# Fitting a minibinder to chloramphenicol phosphotransferase

This site on chloramphenicol phosphotransferase from Alphaproteobacteria mixes hydrophobic side chains with acids and arginines. A binder has to cover the oily patches without stranding the neighbouring charges away from water or a partner. All structures and outcomes here are computed, so experiments might show something different.

Target sequence: MNGQVIILNGVSSAGKTTLAKAIQKYATDIWLHIAMDTFVAMLPDGSEFDRDWFPITQVNHQGEELPRIGNGPSGEGLLTQMRQLVEQMSEAGFNVIVDEVAEKPVIDDYRNRLGPSCLVAKVDAPLPELERRERERGDRLPGLAREQSSRLHKGIEYDLELDTHTQTPDALARRVLAGIS

Starting minibinder, 74 residues: NSDDDDNYRFSHVNIDEKGDVTTVYQISKNLVKITHYFKGDDGKSKIEQKTIPLKDFTDKELEDIKKLPPLKAF

In silico complex, binder last:
Amino acid sequence: MNGQVIILNGVSSAGKTTLAKAIQKYATDIWLHIAMDTFVAMLPDGSEFDRDWFPITQVNHQGEELPRIGNGPSGEGLLTQMRQLVEQMSEAGFNVIVDEVAEKPVIDDYRNRLGPSCLVAKVDAPLPELERRERERGDRLPGLAREQSSRLHKGIEYDLELDTHTQTPDALARRVLAGIS
Amino acid sequence: NSDDDDNYRFSHVNIDEKGDVTTVYQISKNLVKITHYFKGDDGKSKIEQKTIPLKDFTDKELEDIKKLPPLKAF
Repeated sequence: MNGQVIILNGVSSAGKTTLAKAIQKYATDIWLHIAMDTFVAMLPDGSEFDRDWFPITQVNHQGEELPRIGNGPSGEGLLTQMRQLVEQMSEAGFNVIVDEVAEKPVIDDYRNRLGPSCLVAKVDAPLPELERRERERGDRLPGLAREQSSRLHKGIEYDLELDTHTQTPDALARRVLAGIS
Repeated sequence: NSDDDDNYRFSHVNIDEKGDVTTVYQISKNLVKITHYFKGDDGKSKIEQKTIPLKDFTDKELEDIKKLPPLKAF
């Protein structure tokens, strides 16, 4: 029997980790949490922004100069392995919550590989709130959430859309878990 | 290990009192990229950056940089 997979997709500072922890707290079964940050932390300190990994580039969006974190060949390879591991863990019977910052092709690939074992949730908040959280964290590129918001969700069909500004993590977690049953 | 054996590379971020952000990223063994994020006179986000040899930093400047929060990608 395949394990279930919850994909939490949203921009930086959207509240995915807090929601993942709330889901783990309220679930009747054990859910494992796979985060992109866990995989990035495998790199030697200070190397994650190298050209081949997750380079920082500058884009102009409607007159705003904003940072973008891209995927170099090695970075793309690492995330591909993370995504294949999610499928393998589901096939092994593990329930998994995945933190993603993924555009439509990646989300479509999850759905194609996992089929009915997969729930894809949009995790979002209003841009001013995202930017407030970004500043308060103190360790992020300013404008990262704004840049990602301009492109991340385009064309994605979600099973649930979750607003982390207007609902508590506990309330959102209960909505997600109801969608699994 | 001595300082010469330390292959530490750094990426750090500083937010000043006005909310302007500076990142300091060691892009190679010998080069550091400094990027300044601010609001221009028109109120729009601006980015200015320059690349400086690591050797041009004093020991004090490197010490101060290492106290800053690490920059996070995700």

Each trial mutates the incumbent, the best design so far. Mutated positions always belong to the binder, and target residues are identified as such.

## The C-terminal tail and the strands

Trial 1 combines L71->V and A73->W. Binder L71 rests against target F49, R140 and L141, and A73 also meets F49. Predicted binding is far worse than the incumbent's, and no reliable pose emerges. Valine may fall short of its partners, or tryptophan may crowd them.

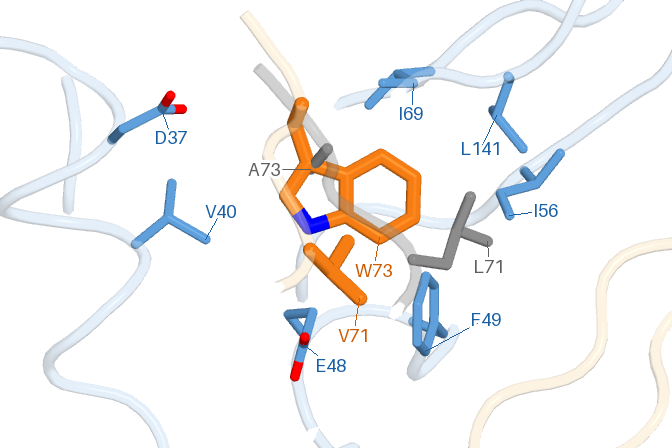
A73->W and L71->V near target V40, F49 and L141, with old side chains gray, new ones orange and target residues blue. Only one of the repeated predictions is pictured each time, with dashes for its possible hydrogen bonds; only those that persist from model to model count as bonds in the text.

Trial 2 pairs L71->I, at that same patch, with S45->H, where serine hydrogen-bonds to target E64 and pairs its backbone with E65. Modelled binding drops sharply. The binder cannot be placed with confidence, so contacts cannot show which mutation is responsible.

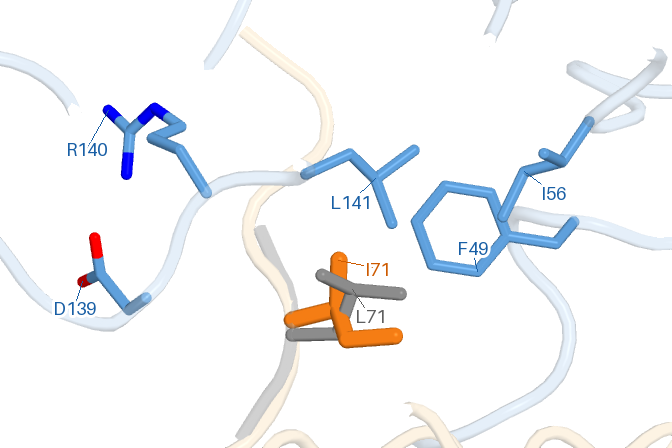
L71->I beside target F49, R140 and L141.

Trial 3 makes S11->T and V21->I, whose original residues touch target F49 and P142, respectively. The variant is predicted to bind less tightly than the incumbent. Both contacts survive and T11 adds target G46, but binder Y25 loses its hydrogen bonds to target F49 and D50. The added bulk may shift the sheet.

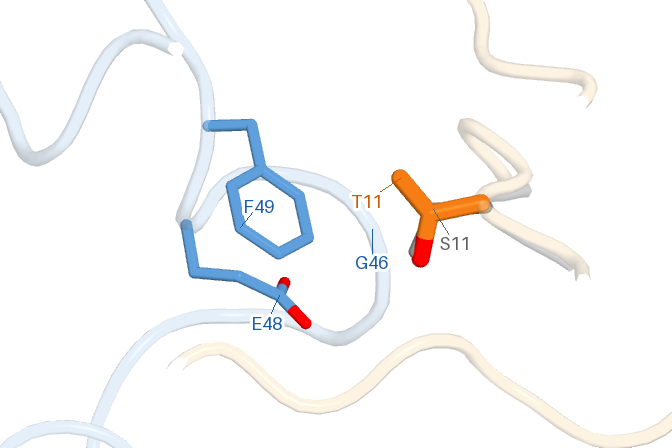
S11->T beside target G46, E48 and F49.

Trial 4 repeats V21->I, next to target P142, with A73->L, next to target F49. This is likely a much poorer binder, and its docking is uncertain. Both larger residues tried at position 73 accompany large losses, which suggests limited room, although neither is tested alone.

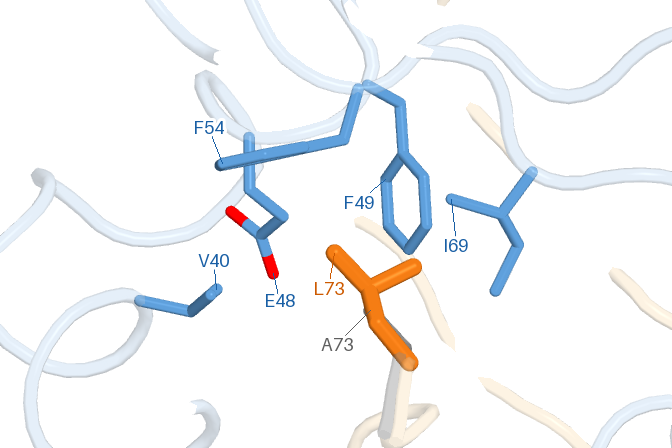
A73->L among target V40, F49 and F54.

Trial 5 introduces I47->F and L71->F. Binder I47 lies against target Q58, E65 and L66, while L71 covers the target's F49 patch. The variant is predicted to underperform the incumbent badly. No dependable pose results, perhaps because rigid rings fit poorly where aliphatic chains sat.

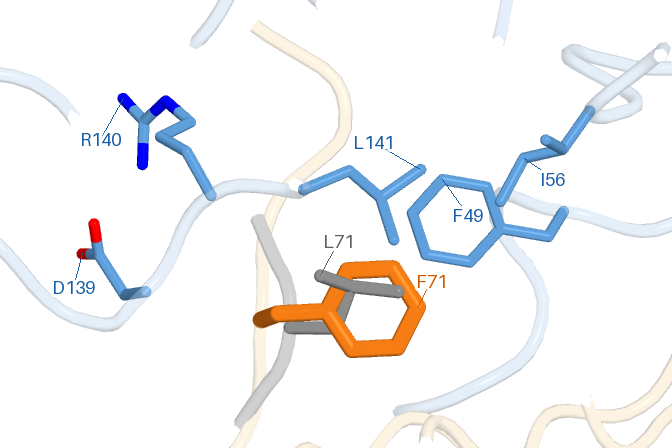
L71->F near target F49, I56 and L141.

Trial 6 combines R9->I, at a salt bridge to target D50, with L71->A, over the same patch. Computed binding is far worse, with no trustworthy placement. Giving up a charge pair and hydrophobic surface together is a plausible cause. The starting design remains the incumbent.

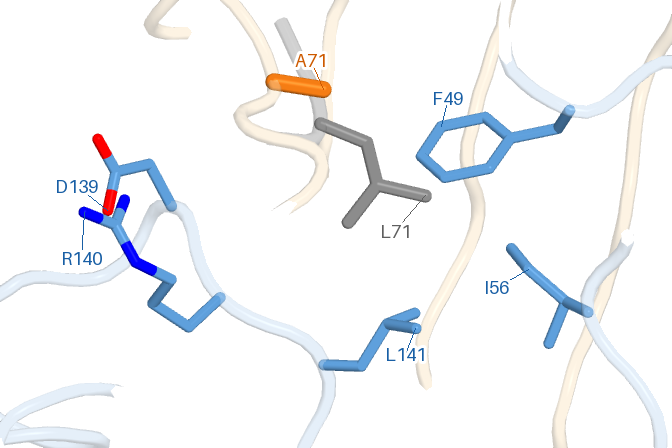
L71->A facing target F49, R140 and L141.

## The face and edge of the sheet

Trial 7 makes F10->Y and Y25->V. Binder F10 grazes target G46, while Y25 leans on target F49 and hydrogen-bonds to its backbone and to D50. Predicted binding goes up, and both mutations are carried forward. V25 keeps the F49 contact without the hydrogen bonds, and Y10 still only grazes G46. The contacts do not explain the gain.

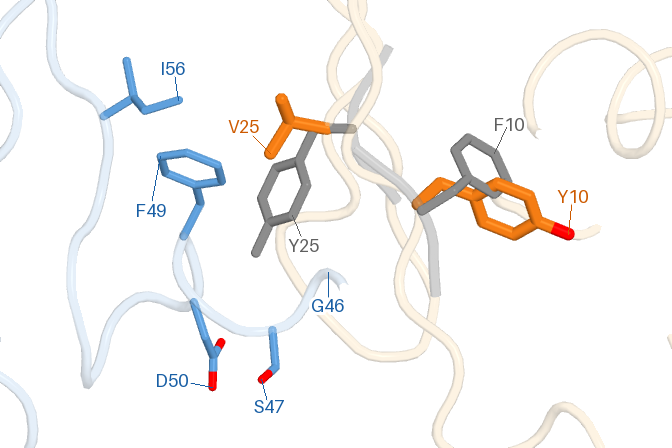
Y25->V and F10->Y around target G46, F49 and D50.

Trial 8 pairs I15->L, which alters a contact with target G138, with S45->A, along target E64 and E65. The modelled complex is tighter, and this variant becomes the incumbent. A45 gives up the side-chain hydrogen bond but keeps the backbone bonds and nestles against E64, while L15 only brushes G138.

Elsewhere, binder D6, N7 and Y8 gain contacts with target R51, D50 and F49, respectively, and binder V25 leaves F49. The serine hydroxyl seems dispensable, though either mutation could drive the improvement.

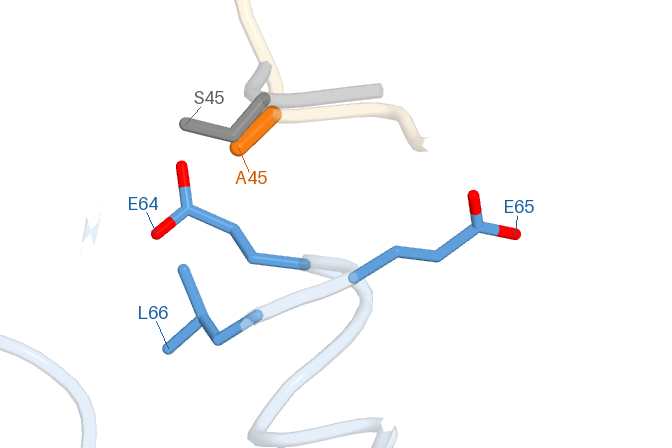
S45->A alongside target E64, E65 and L66.

Trial 9 tests V21->T and Q26->K. Binder V21 touches target G138 and P142, and Q26 skims target F49 and I56. The result is likely a far poorer binder. Neither new residue holds a steady contact, and binder D6 loses its bond to target R51 and sits near the like-charged D50. A hydroxyl at a nonpolar contact, or the added charge, may displace the binder.

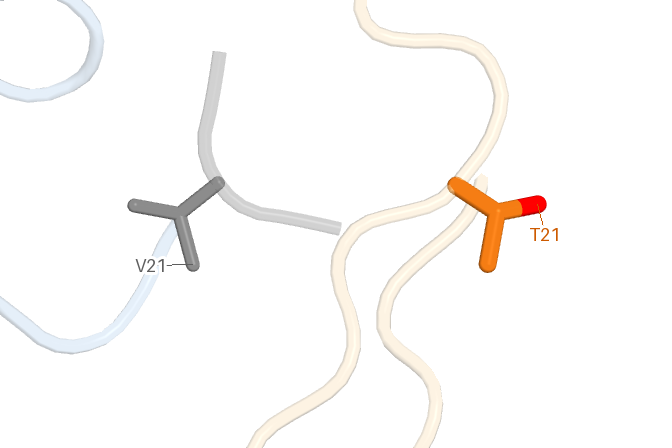
V21->T, with the old binder overlaid on the new pose and no target residues drawn.

Trial 10 joins D3->P, at a salt bridge to target R51, with L71->I, over target F49, R140 and L141. The variant underperforms the incumbent in the prediction. P3 scarcely reaches R51, and I71 keeps F49 and L141 but loses R140. Either loss could matter. Since isoleucine permits a pose here, the larger drop in trial 2 may reflect S45->H or the earlier background.

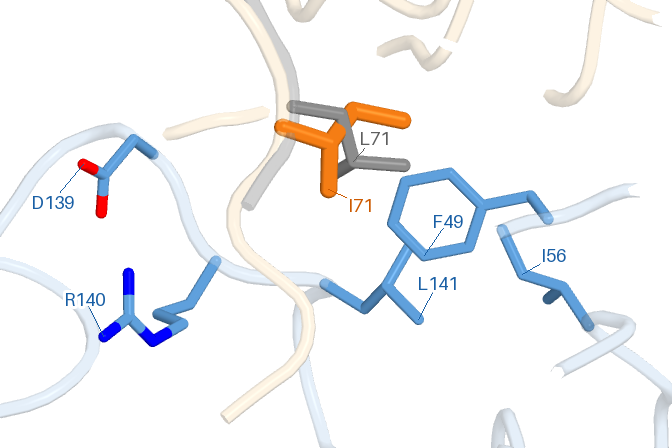
L71->I near target F49, R140 and L141.

Trial 11 makes Q26->Y, at the fringe of target F49 and I56, and L71->Q, on the F49 patch. Expected binding is far worse, and the pose is unresolved. A polar amide probably replaces leucine poorly against target F49 and L141, though the tyrosine may contribute.

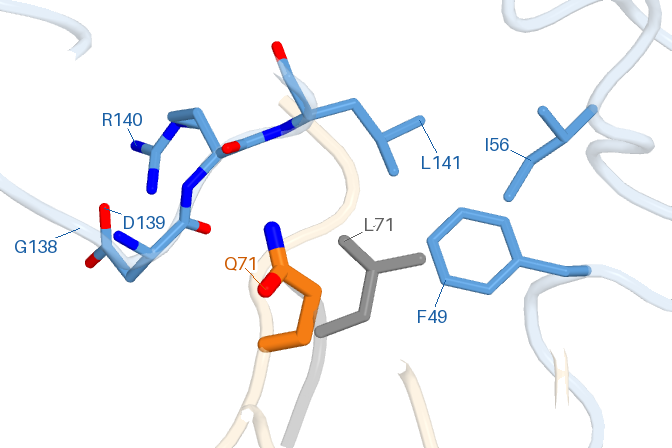
L71->Q beside target F49, R140 and L141.

Trial 12 combines S11->Y and D20->Q, where the old residues touch target F49 and R135, respectively. Predicted binding falls steeply. Q20 retains its contact, but Y11 finds no stable partner, and binder D6 and Y8 lose their holds on the target. As with threonine earlier, position 11 may lack room for more than serine.

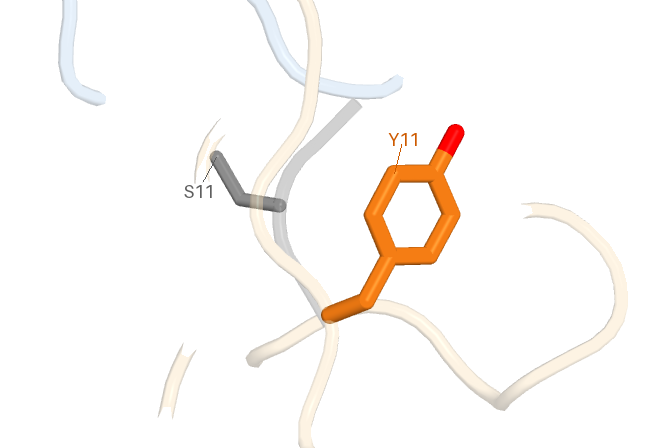
S11->Y, with the old binder superimposed on the new pose and no target residues drawn.

## The N-terminal loop and the charged rim

Trial 13 makes R9->A and K44->A. Binder R9 by now only skirts target D45 and G46, while K44 lies against target G63 and E64. The variant is predicted to bind about as tightly as the incumbent, which is retained. Both alanines make only glancing contact with those same residues. Neither original charge forms a salt bridge in this incumbent, which may explain the tolerance.

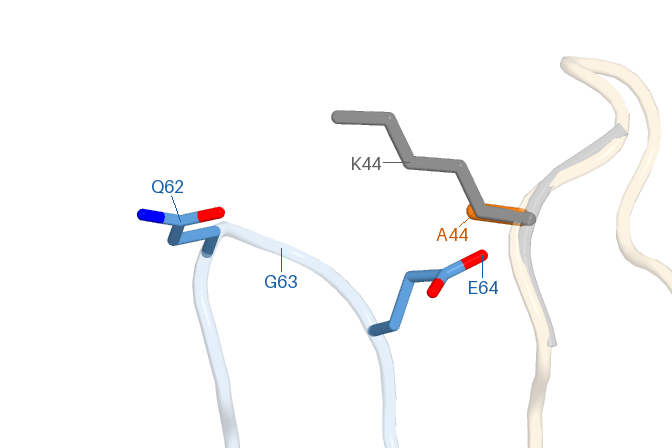
K44->A near target Q62, G63 and E64.

Trial 14 pairs Y8->D with A45->Y. Binder Y8 touches target F49 and makes a backbone hydrogen bond to D50, and A45 lines target E64 and E65. This is likely a much weaker binder. Y45 keeps the backbone bonds, reaches target L66, P142, G143 and R146, and hydrogen-bonds to E131. However, D8 hardly meets the target, and binder D6 and N7 lose contacts. Repulsion between the new aspartate and target D50 may outweigh the added packing, or Y45 may tilt the binder.

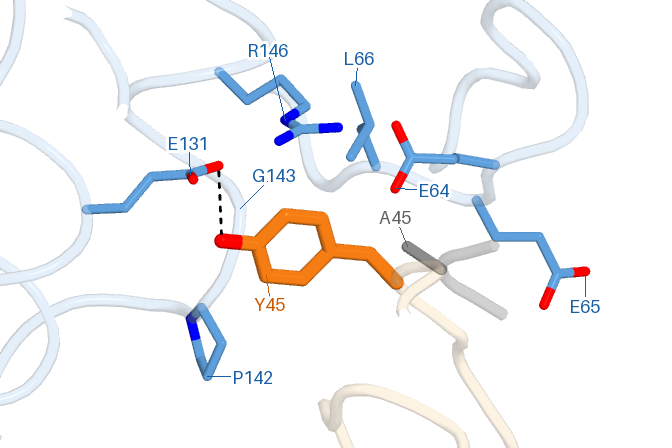
A45->Y among target E64, L66, E131, P142 and R146.

Trial 15 tests Y8->K, at target F49 and D50, with V21->L, at target G138 and P142. The variant is modelled to fall far behind the incumbent. K8 merely grazes target D45, L21 keeps only P142, and binder D6 and N7 again lose contacts. Both charges at position 8 accompany large losses, so the missing ring may matter more than the sign of the charge.

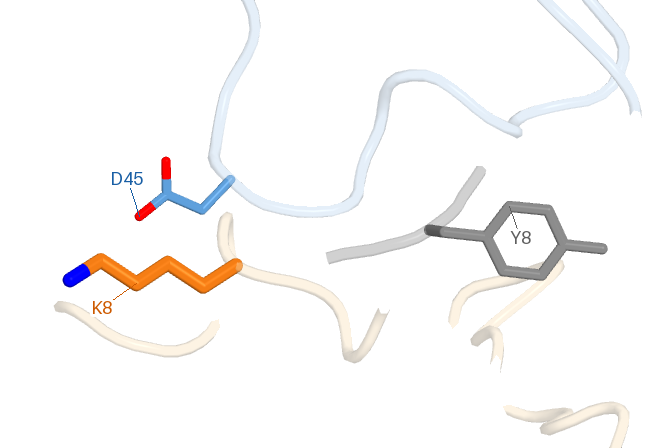
Y8->K near target D45, with the old binder overlaid on the new pose.

Trial 16 makes E17->R and P70->K. Binder E17 has no lasting target contact, and P70 lightly touches target D139. Predicted binding is better, and both mutations enter the incumbent. R17 hydrogen-bonds to the backbone of target R135 and rests on G138, while K70 forms a salt bridge with target D45.

The N-terminal loop also shifts: binder D5 makes a salt bridge with target R51, and binder Y8 moves from target F49 to R51. The long basic side chains plausibly help by reaching unused partners, though their contributions cannot be separated.

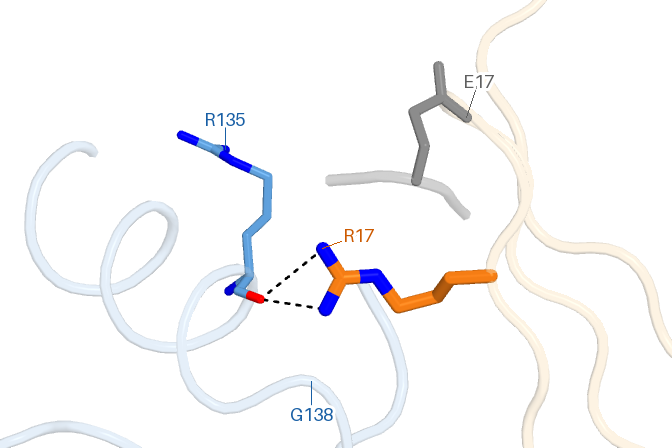
E17->R beside target R135 and G138, with the old binder overlaid on the new pose.

Trial 17 combines L15->K, where leucine now touches target D139, with K70->R, at the salt bridge to target D45. Computed binding goes down. K15 hydrogen-bonds to the backbone of target R135, but R70 touches D45 without the salt bridge, and binder D5 and Y8 release target R51. Keeping a charge apparently does not guarantee the geometry needed to pair it.

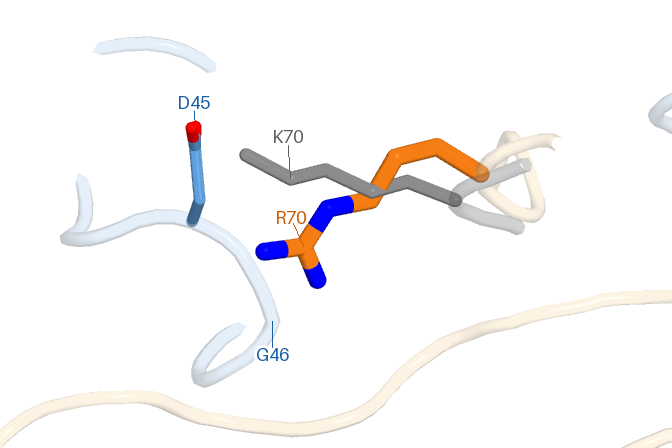
K70->R beside target D45 and G46.

## The interface as a whole

The best design comes from trial 16 and is predicted to bind far better than the start. It carries F10->Y, I15->L, E17->R, Y25->V, S45->A and P70->K.

Final sequence: NSDDDDNYRYSHVNLDRKGDVTTVVQISKNLVKITHYFKGDDGKAKIEQKTIPLKDFTDKELEDIKKLPKLKAF

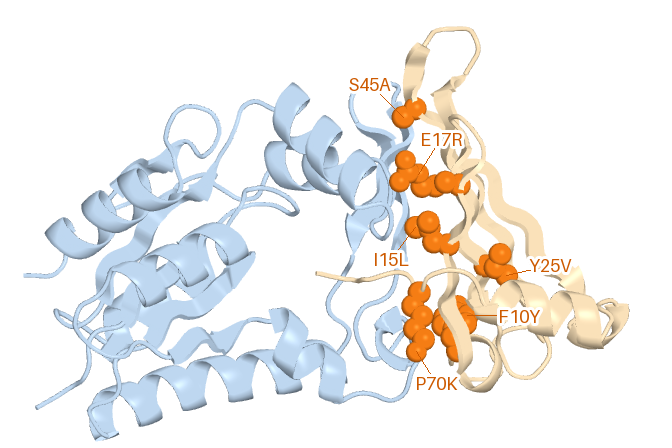
The final complex, with the target pale blue, the binder pale orange and side chains that differ from the start as orange spheres.

Because mutations come in pairs, preferences at single positions are inferences. The predictions favor a hydrophobic binder tail, with leucine at 71 against target F49, R140 and L141 and a small alanine at 73. Binder F74 covers target M36, V40 and F54, and binder Y37 covers target P67, L141 and P142, though neither is varied.

Along target E64 to L66, the predictions favor backbone pairing, with a small residue at binder position 45 and isoleucine at 47. Elsewhere in the binder they favor tyrosines at 8 and 10, serine at 11, leucine at 15 and valines at 21 and 25. At the rim, arginine at 17 reaches the backbone of target R135, and lysine at 70 pairs with target D45. They disfavor replacing binder L71 or V21, adding bulk at 11, 45 or 73, and putting a charge at 8.